# Side-chain changes in a minibinder against a C-type lectin domain-containing protein

The target is a C-type lectin domain-containing protein from the melanogaster group.

Target sequence: MFKSCIYCFLTFLTCNLHGFVAARQVNPIRSVCLLNDPPNQCGEFCLEALKPMLDHIALHQKEWSTCDPQKLNDSQERLDRIESNLQKLLDQREASSKNMDRIEAQLAALQESLSKAGKGRISNLFTRIGTRLIFIEKEIRQTWKGAEAICRQMGGHLATIQDQSDLNAIVGKLDRGCSYWLGLSDEAKEGEFISMASGRPAPFLKWKVGQPNNFQGRDHCVDIYNGEMYDTDCNDPEYFICEAVG

Starting binder sequence: QYISFKRLVMLVQDYLLDQNPEAKKEFEDRTYELMANGASLAEIAQMNEEVKAKYFPEEYEASLKQ

Predicted structure:
Amino acid sequence: MFKSCIYCFLTFLTCNLHGFVAARQVNPIRSVCLLNDPPNQCGEFCLEALKPMLDHIALHQKEWSTCDPQKLNDSQERLDRIESNLQKLLDQREASSKNMDRIEAQLAALQESLSKAGKGRISNLFTRIGTRLIFIEKEIRQTWKGAEAICRQMGGHLATIQDQSDLNAIVGKLDRGCSYWLGLSDEAKEGEFISMASGRPAPFLKWKVGQPNNFQGRDHCVDIYNGEMYDTDCNDPEYFICEAVG
Amino acid sequence: QYISFKRLVMLVQDYLLDQNPEAKKEFEDRTYELMANGASLAEIAQMNEEVKAKYFPEEYEASLKQ
């Protein structure tokens, strides 16, 4: 096992080393990191985000030489989880570089099928989840606007959660550790999250503790992650959830 | 598996809060108080920064160099 490599991978792939941070040539504190290609997630952007955690570990590392074996085991478990996440990011990048050509071919075939199937009807990809017809996209990531466009092509909108029961039913079908776009945005007026489906304020919100926070002034769209809602940059590619019209 | 910058930052924040139960409790209590009082997004963001600065000052100072 490459435990010191895992530590280095965290600093290189998700958070920059303390001394290796891109220059602050951009206006927002975090915009230098955005220049390193968020889909890569291995650039300076990701390393900068993990820096606080790594600094915490480094600060206390000397104390661990005389530590309780339980604390060492806990630290090893955390490092193992970080390694696993880094490996997933590497696998994602390799797979993504080949999916473009396949997606283009699938889109061409789908466009032909759609032109024959007609228009204005609700896609048969919708299934009943709880009391509603829902489609959960788990394979293709889109920006928030791209996801809404796909939902509209399917005869729906990005989903708006109606109440706790609706949330529970939908979350029960989501994969943990993945982000999914919901049909809520405050782009028109900060702090007012409006449903794309109804054009009215969200009837139900379940924010993660500390959210919404308009992180770096860029978070105007709502996603769901592990059953809790965040405001997130609308340009981030995420999976998504559609609800059928009607 | 793609992970956004926001998501990654939030996971790191969760890790730090899990290391300090006092910080985690204050973060939760202040969040619920702000939400109950109809606080703005700016007030919630300010609270996030204040908790990080109070309980994780060295990590917070390093992040400011960004």
């Amino acid at each position: 096992m490459f435990k010191s490599c895992i530590y280095c991978f965290l600093t290189f792939l998700t958070c920059n080393l303390h001394g290796f941070v891109a220059a602050r040539q951009v206006n927002p504190i975090r915009s230098v990191c955005l220049l390193n290609d968020p889909p890569n997630q291995c650039g300076e952007f990701c390393l900068e985000a993990l820096k606080p955690m790594l600094d915490h570990i480094a600060l206390h590392q000397k104390e661990w030489s005389t530590c309780d074996p339980q604390k060492l085991n806990d630290s090893q478990e955390r490092l193992d989880r970080i390694e696993s996440n880094l490996q997933k990011l590497l696998d994602q990048r390799e797979a993504s570089s080949k999916n473009m050509d396949r997606i283009e071919a699938q889109l061409a075939a789908l466009q032909e099928s759609l032109s024959k199937a007609g228009k204005g009807r609700i896609s048969n990809l919708f299934t009943r989840i709880g009391t509603r017809l829902i489609f959960i996209e788990k394979e293709i990531r889109q920006t928030w606007k791209g996801a809404e466009a796909i939902c509209r092509q399917m005869g729906g909108h990005l989903a708006t959660i109606q109440d706790q029961s609706d949330l529970n039913a939908i979350v029960g079908k989501l994969d943990r550790g993945c982000s999914y776009w919901l049909g809520l945005s405050d782009e028109a007026k900060e702090g007012e999250f409006i449903s794309m489906a109804s054009g009215r304020p969200a009837p139900f919100l379940k924010w993660k503790v500390g959210q919404p926070n308009n992180f770096q002034g860029r978070d105007h769209c709502v996603d769901i992650y592990n059953g809790e809602m965040y405001d997130t940059d609308c340009n981030d590619p995420e999976y998504f959830i559609c609800e059928a019209v009607g | 598996q793609y992970i956004s910058f926001k998501r990654l930052v939030m996971l790191v924040q969760d890790y730090l809060l899990d290391q300090n139960p006092e910080a985690k409790k204050e973060f939760e209590d202040r969040t619920y108080e702000l939400m109950a009082n109809g606080a703005s997004l700016a007030e919630i963001a300010q609270m996030n920064e204040e908790v990080k600065a109070k309980y994780f000052p060295e990590e917070y100072e390093a992040s400011l160099k960004q």

All structures and outcomes here come from computation, and none has been measured.

## 1. L41R

The binder mutation L41R underperforms the starting design by a wide margin in silico. The leucine, on helix 3, rests against target loop residues G191, P212 and N214. The arginine variant cannot be placed reliably, so its contacts offer no explanation, and leucine stays.

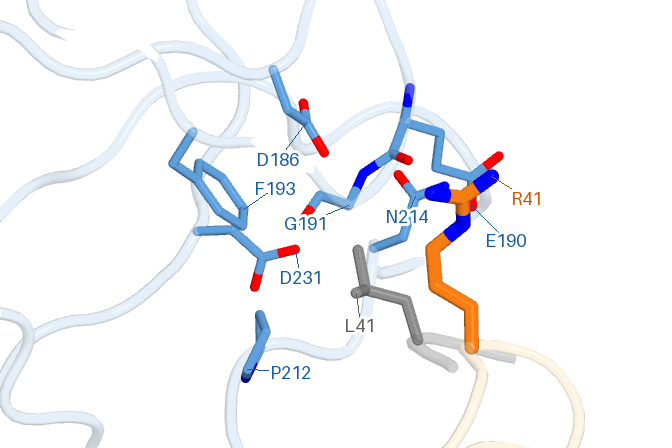
L41R overlaid on the earlier pose, with the old side chain gray, the new one orange and target residues including G191, P212 and N214 blue. In every panel, a dashed line is a polar contact in that particular model; a bond that most other predictions lack is treated as absent in the text.

## 2. F27H

F27H is expected to hurt and is set aside. From helix 2, the phenylalanine covers target V209 and G210. A smaller, more polar ring may cover that loop less well in this design, though the variant's pose is too uncertain to tell.

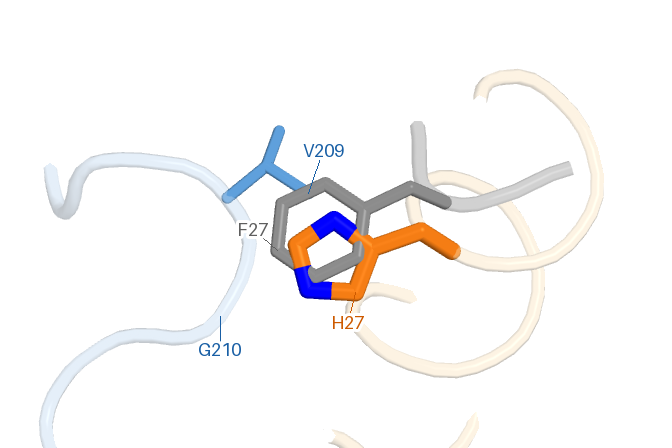
F27H beside target V209 and G210.

## 3. K6L

K6L underperforms badly in silico, leaving the start as the best design so far. This helix 1 lysine forms salt bridges with target D219 and D231, hydrogen-bonds to Q211, N213 and the D231 backbone, and lies along F215. Leucine can supply neither the charge nor the side-chain hydrogen bonds, which probably explains why no dependable pose emerges.

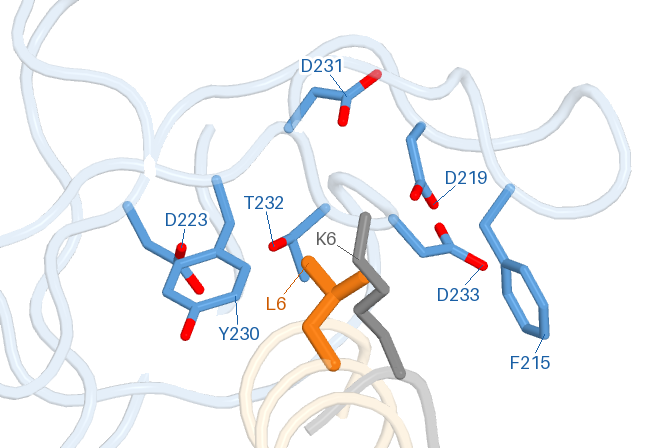
K6L overlaid on the earlier pose, near target F215, D219 and D231.

## 4. T31W

T31W outperforms the start in silico and becomes the best design so far. The helix 2 threonine touches target V209 and G210 and hydrogen-bonds to the G210 backbone. Tryptophan still touches both, reaches target W207 and bonds to the Q211 backbone instead. The indole plausibly helps by covering more surface while still offering a hydrogen-bond donor.

As the pose shifts, binder L41 meets target E190, while binder M35 leaves target W207 and binder I44 leaves target G210.

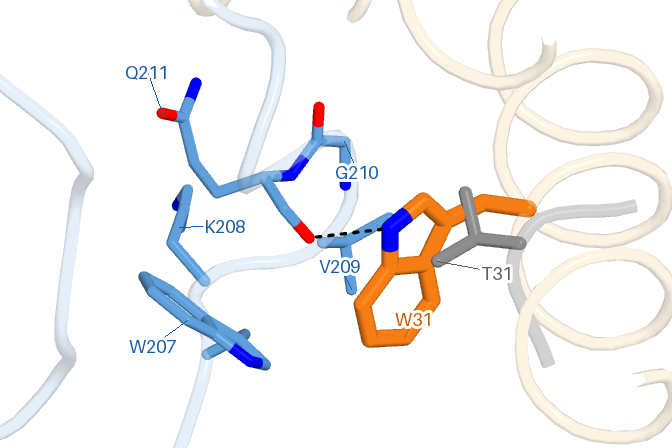
T31W with target W207, V209, G210 and Q211.

## 5. L41R

With W31 in place, L41R is again expected to hurt severely and is dropped. The leucine here touches target E190, G191, P212 and N214. A neighboring glutamate might seem to suit arginine, but the variant yields no trustworthy complex in which to examine that pairing.

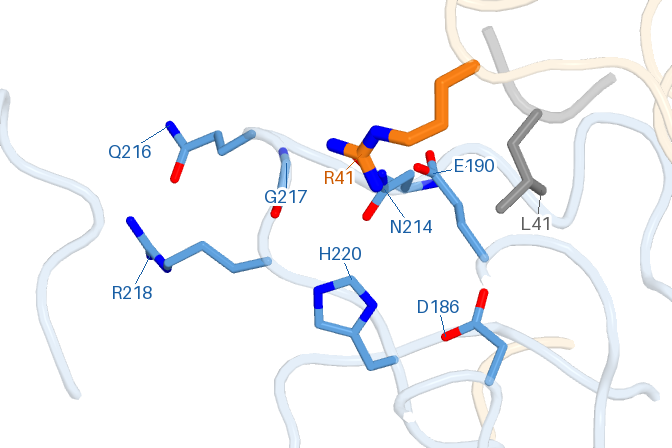
L41R overlaid on the earlier pose, near target D186, E190 and N214.

## 6. F5L

F5L falls far below the best design so far in silico, so phenylalanine remains. Its ring, on helix 1, sits against target F215, whereas the leucine variant has no reliable placement. Lost aromatic contact may contribute, but that does not establish a need for a ring here.

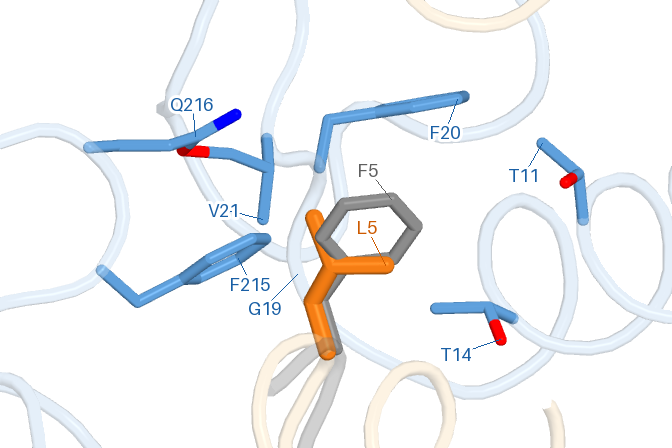
F5L overlaid on the earlier pose, with target residues including F215 and Q216.

## 7. A45Y

A large predicted loss rules out A45Y. The helix 3 alanine only grazes target N213, and the tyrosine variant finds no convincing pose. There may simply be too little room for so large a side chain.

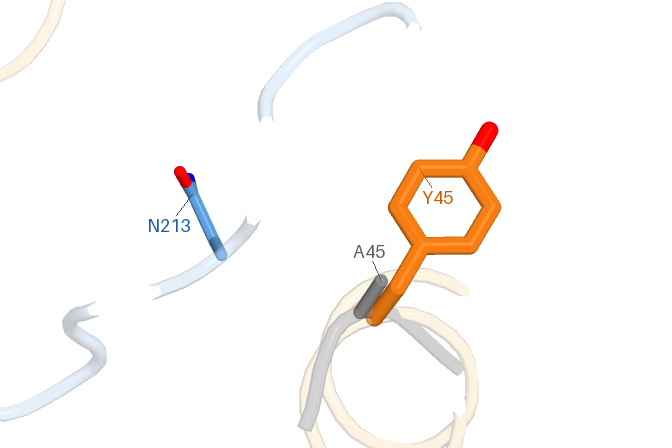
A45Y overlaid on the earlier pose, beside target N213.

## 8. R7S and M10R

Together, R7S and M10R underperform sharply in silico, and neither is kept. On helix 1, R7 forms a salt bridge with target D223, hydrogen-bonds to S179 and lies against Y225 and Y230. Binder M10 also touches target Y230.

Serine removes a paired charge, while the new arginine puts a charge at a nonpolar contact. Either could hurt, but the variant's pose is uncertain and the mutations cannot be judged separately.

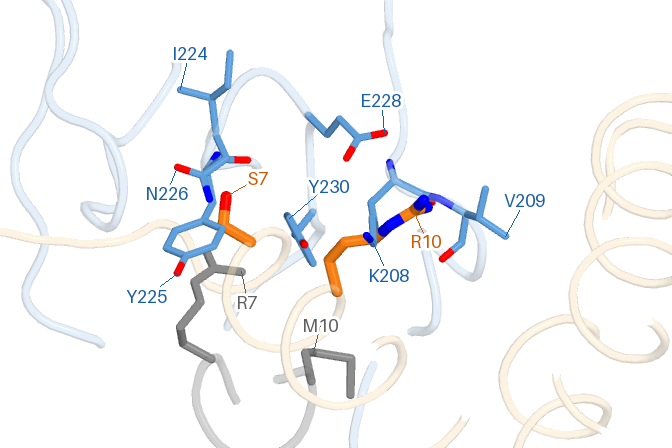
R7S and M10R overlaid on the earlier pose, near target K208, Y225 and Y230.

## 9. E59Y

E59Y is essentially neutral in silico and is not carried forward. The helix 4 glutamate just brushes target Y7, while the tyrosine, in a shifted pose, meets target P52, M53 and H56. Binder Y2, I3 and Y15 gain contacts with target Q92, L89 and R78, respectively, and binder L11 loses target Y225. Added contacts evidently need not improve the prediction.

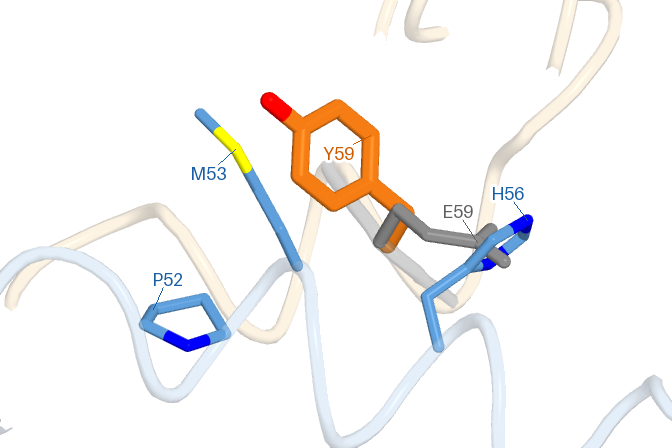
E59Y with the old binder overlaid on the new pose, near target P52, M53 and H56.

## 10. K6Y

K6Y is expected to hurt greatly, and lysine is retained. The mutation removes the charge that pairs with target D219 and D231, along with the amine that bonds to target Q211 and N213. No credible pose results, suggesting that a ring cannot replace this network even with target F215 and Y230 nearby.

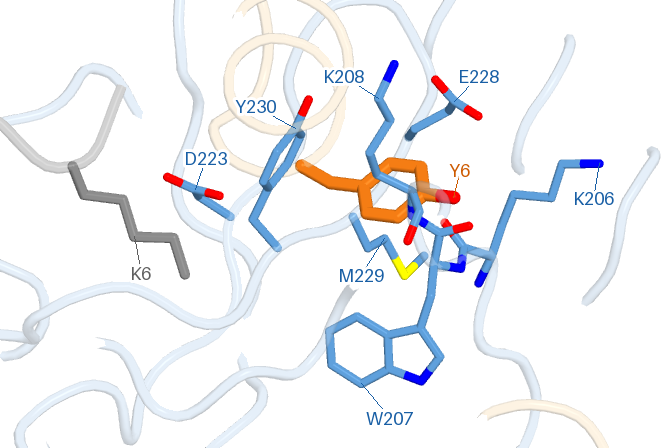
K6Y overlaid on the earlier pose, near target W207, D223 and Y230.

## 11. F27Y

F27Y underperforms in silico and is discarded. Tyrosine touches target V209 and G210 just as phenylalanine does, but the pose moves. Binder I44 loses target P212, and binder N48 loses its hydrogen bond to the target G210 backbone. The cost of accommodating the hydroxyl appears to fall on neighboring helix 3.

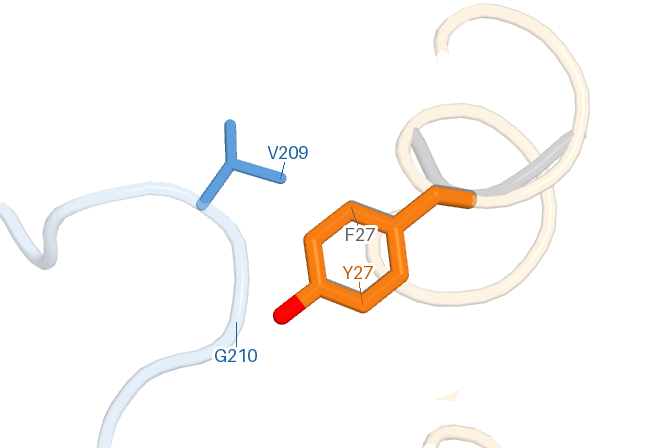
F27Y with the old binder overlaid on the new pose, beside target V209 and G210.

## 12. K52M

K52M is expected to help and joins T31W in the best design so far. Neither side chain at this helix 3 position makes a persistent target contact. The pose shifts, with binder Y2 gaining a hydrogen bond to target D236 and binder L41 losing target E190. The benefit is presumably indirect, and the contacts do not settle its cause.

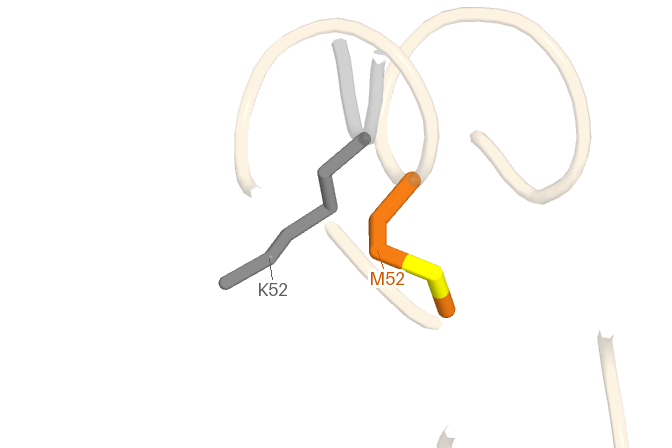
K52M, with no target residue close enough to be drawn.

## 13. L41R

On the design carrying W31 and M52, L41R outperforms in silico and is kept. Arginine preserves leucine's contacts with target P212 and N214, adds salt bridges to D186, E190 and D231, and hydrogen-bonds to the D219 backbone. Elsewhere, binder M35 gains target P212, and binder Y2 loses its bond to target D236.

A long aliphatic stem with a positive tip seems well suited to this acidic patch. Yet the same mutation fares far worse in variants 1 and 5. Only K52M separates this sequence from variant 5, so the predicted benefit depends on that background, perhaps through how helix 3 is seated.

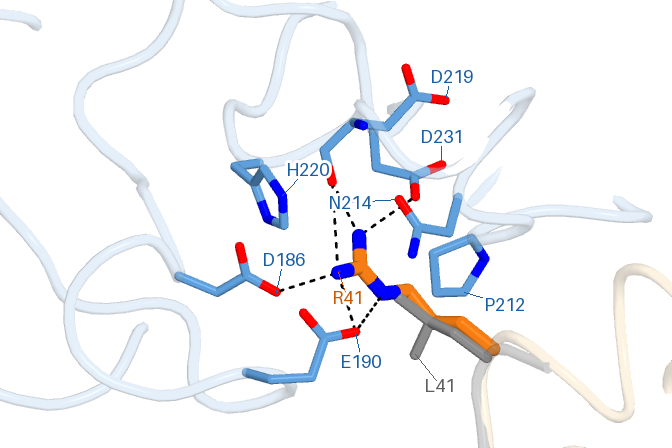
L41R among target D186, E190, P212, N214, D219 and D231.

## 14. W31S

W31S loses ground in silico, so tryptophan stays. Serine gives up the indole's contacts with target W207, V209 and G210 and its bond to the Q211 backbone, bonding to the G210 backbone as threonine did. In the shifted pose, binder Y32 reaches target V209 and binder I44 reaches target G210, apparently without making up the loss. This supports the value of a broad ring here.

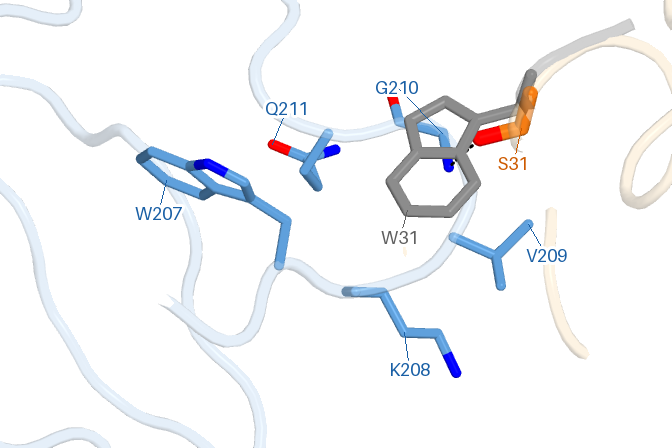
W31S with target W207, V209, G210 and Q211.

## 15. K6T

K6T underperforms heavily in silico and is rejected. Threonine hydrogen-bonds to target D219, but lysine's salt bridges, its bonds to target Q211, N213 and the D231 backbone, and its F215 contact all disappear. Binder R41 gains interactions with target F193, N214 and D231, while binder F5, M10 and E28 lose contacts. As with leucine and tyrosine, the likely deficit is a positive charge with enough reach.

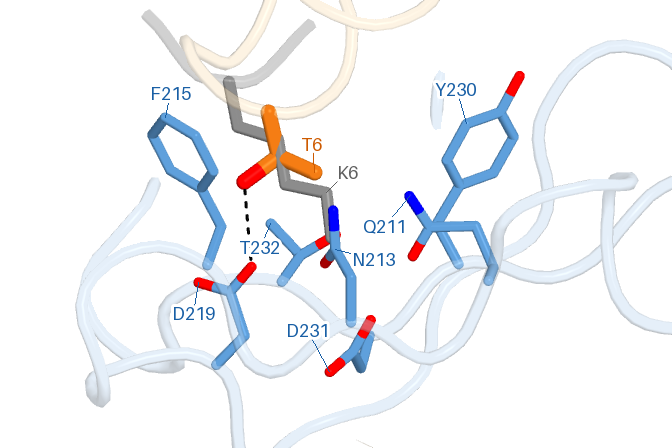
K6T among target Q211, N213, F215, D219 and D231.

## 16. F5K and F27H

The combination of F5K and F27H outperforms the best design so far in silico, and both are kept. Binder K5 retains target F215 but loses Q216, and binder H27 retains target V209 but loses G210. Binder Y2 regains its hydrogen bond to target D236, while binder K6 and R41 pick up target Y230 and N213, respectively. Binder Y2, M10 and I44 lose their respective contacts with target R141, F215 and N213.

These exchanges do not clearly explain the gain. F27H alone hurts in an earlier background and F5K is never tried alone, so neither can take the credit.

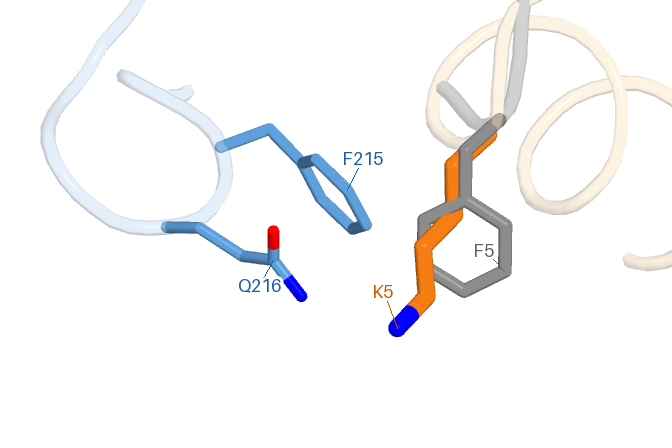
F5K beside target F215 and Q216.

## The final design

The best design overall carries F5K, F27H, T31W, L41R and K52M. It far outperforms the start in silico, and its interface is predicted with confidence.

Final binder sequence: QYISKKRLVMLVQDYLLDQNPEAKKEHEDRWYELMANGASRAEIAQMNEEVMAKYFPEEYEASLKQ

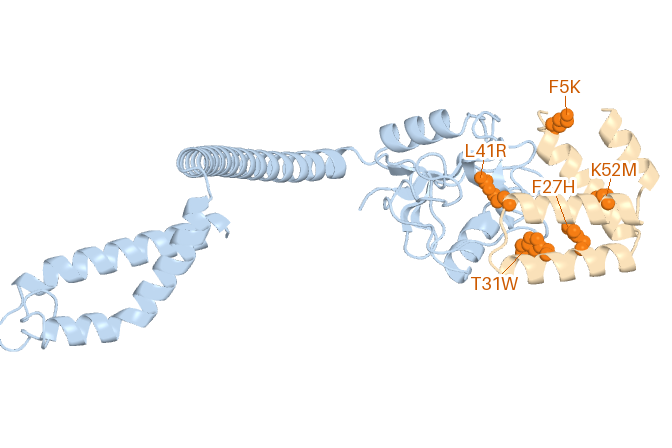
The final complex, with the target pale blue, the binder pale orange and side chains that differ from the start as orange spheres.

## What this target wants from a binder

The predictions favor long, positive side chains facing the target's acidic residues. Binder K6, paired with target D219 and D231, is the clearest case. Binder R41 engages target D186, E190 and D231, but is favored only once M52 is present. Binder R7 pairs with target D223, although its contribution is never isolated.

They also favor broad coverage of the target stretch from W207 to P212, where binder W31 does better than threonine or serine. Binder M35, I44 and N48 support that region, binder M10 and L11 meet target Y230 and Y225, and binder D14 pairs with target K208.

The changes to avoid, by these predictions, are uncharged replacements for K6, a bulky ring at binder position 45, F5L, F27Y, and R7S combined with M10R. K5 and H27 are supported only as a pair. Since a mutation's predicted effect can reverse with its background, each is best judged in the design that will carry it.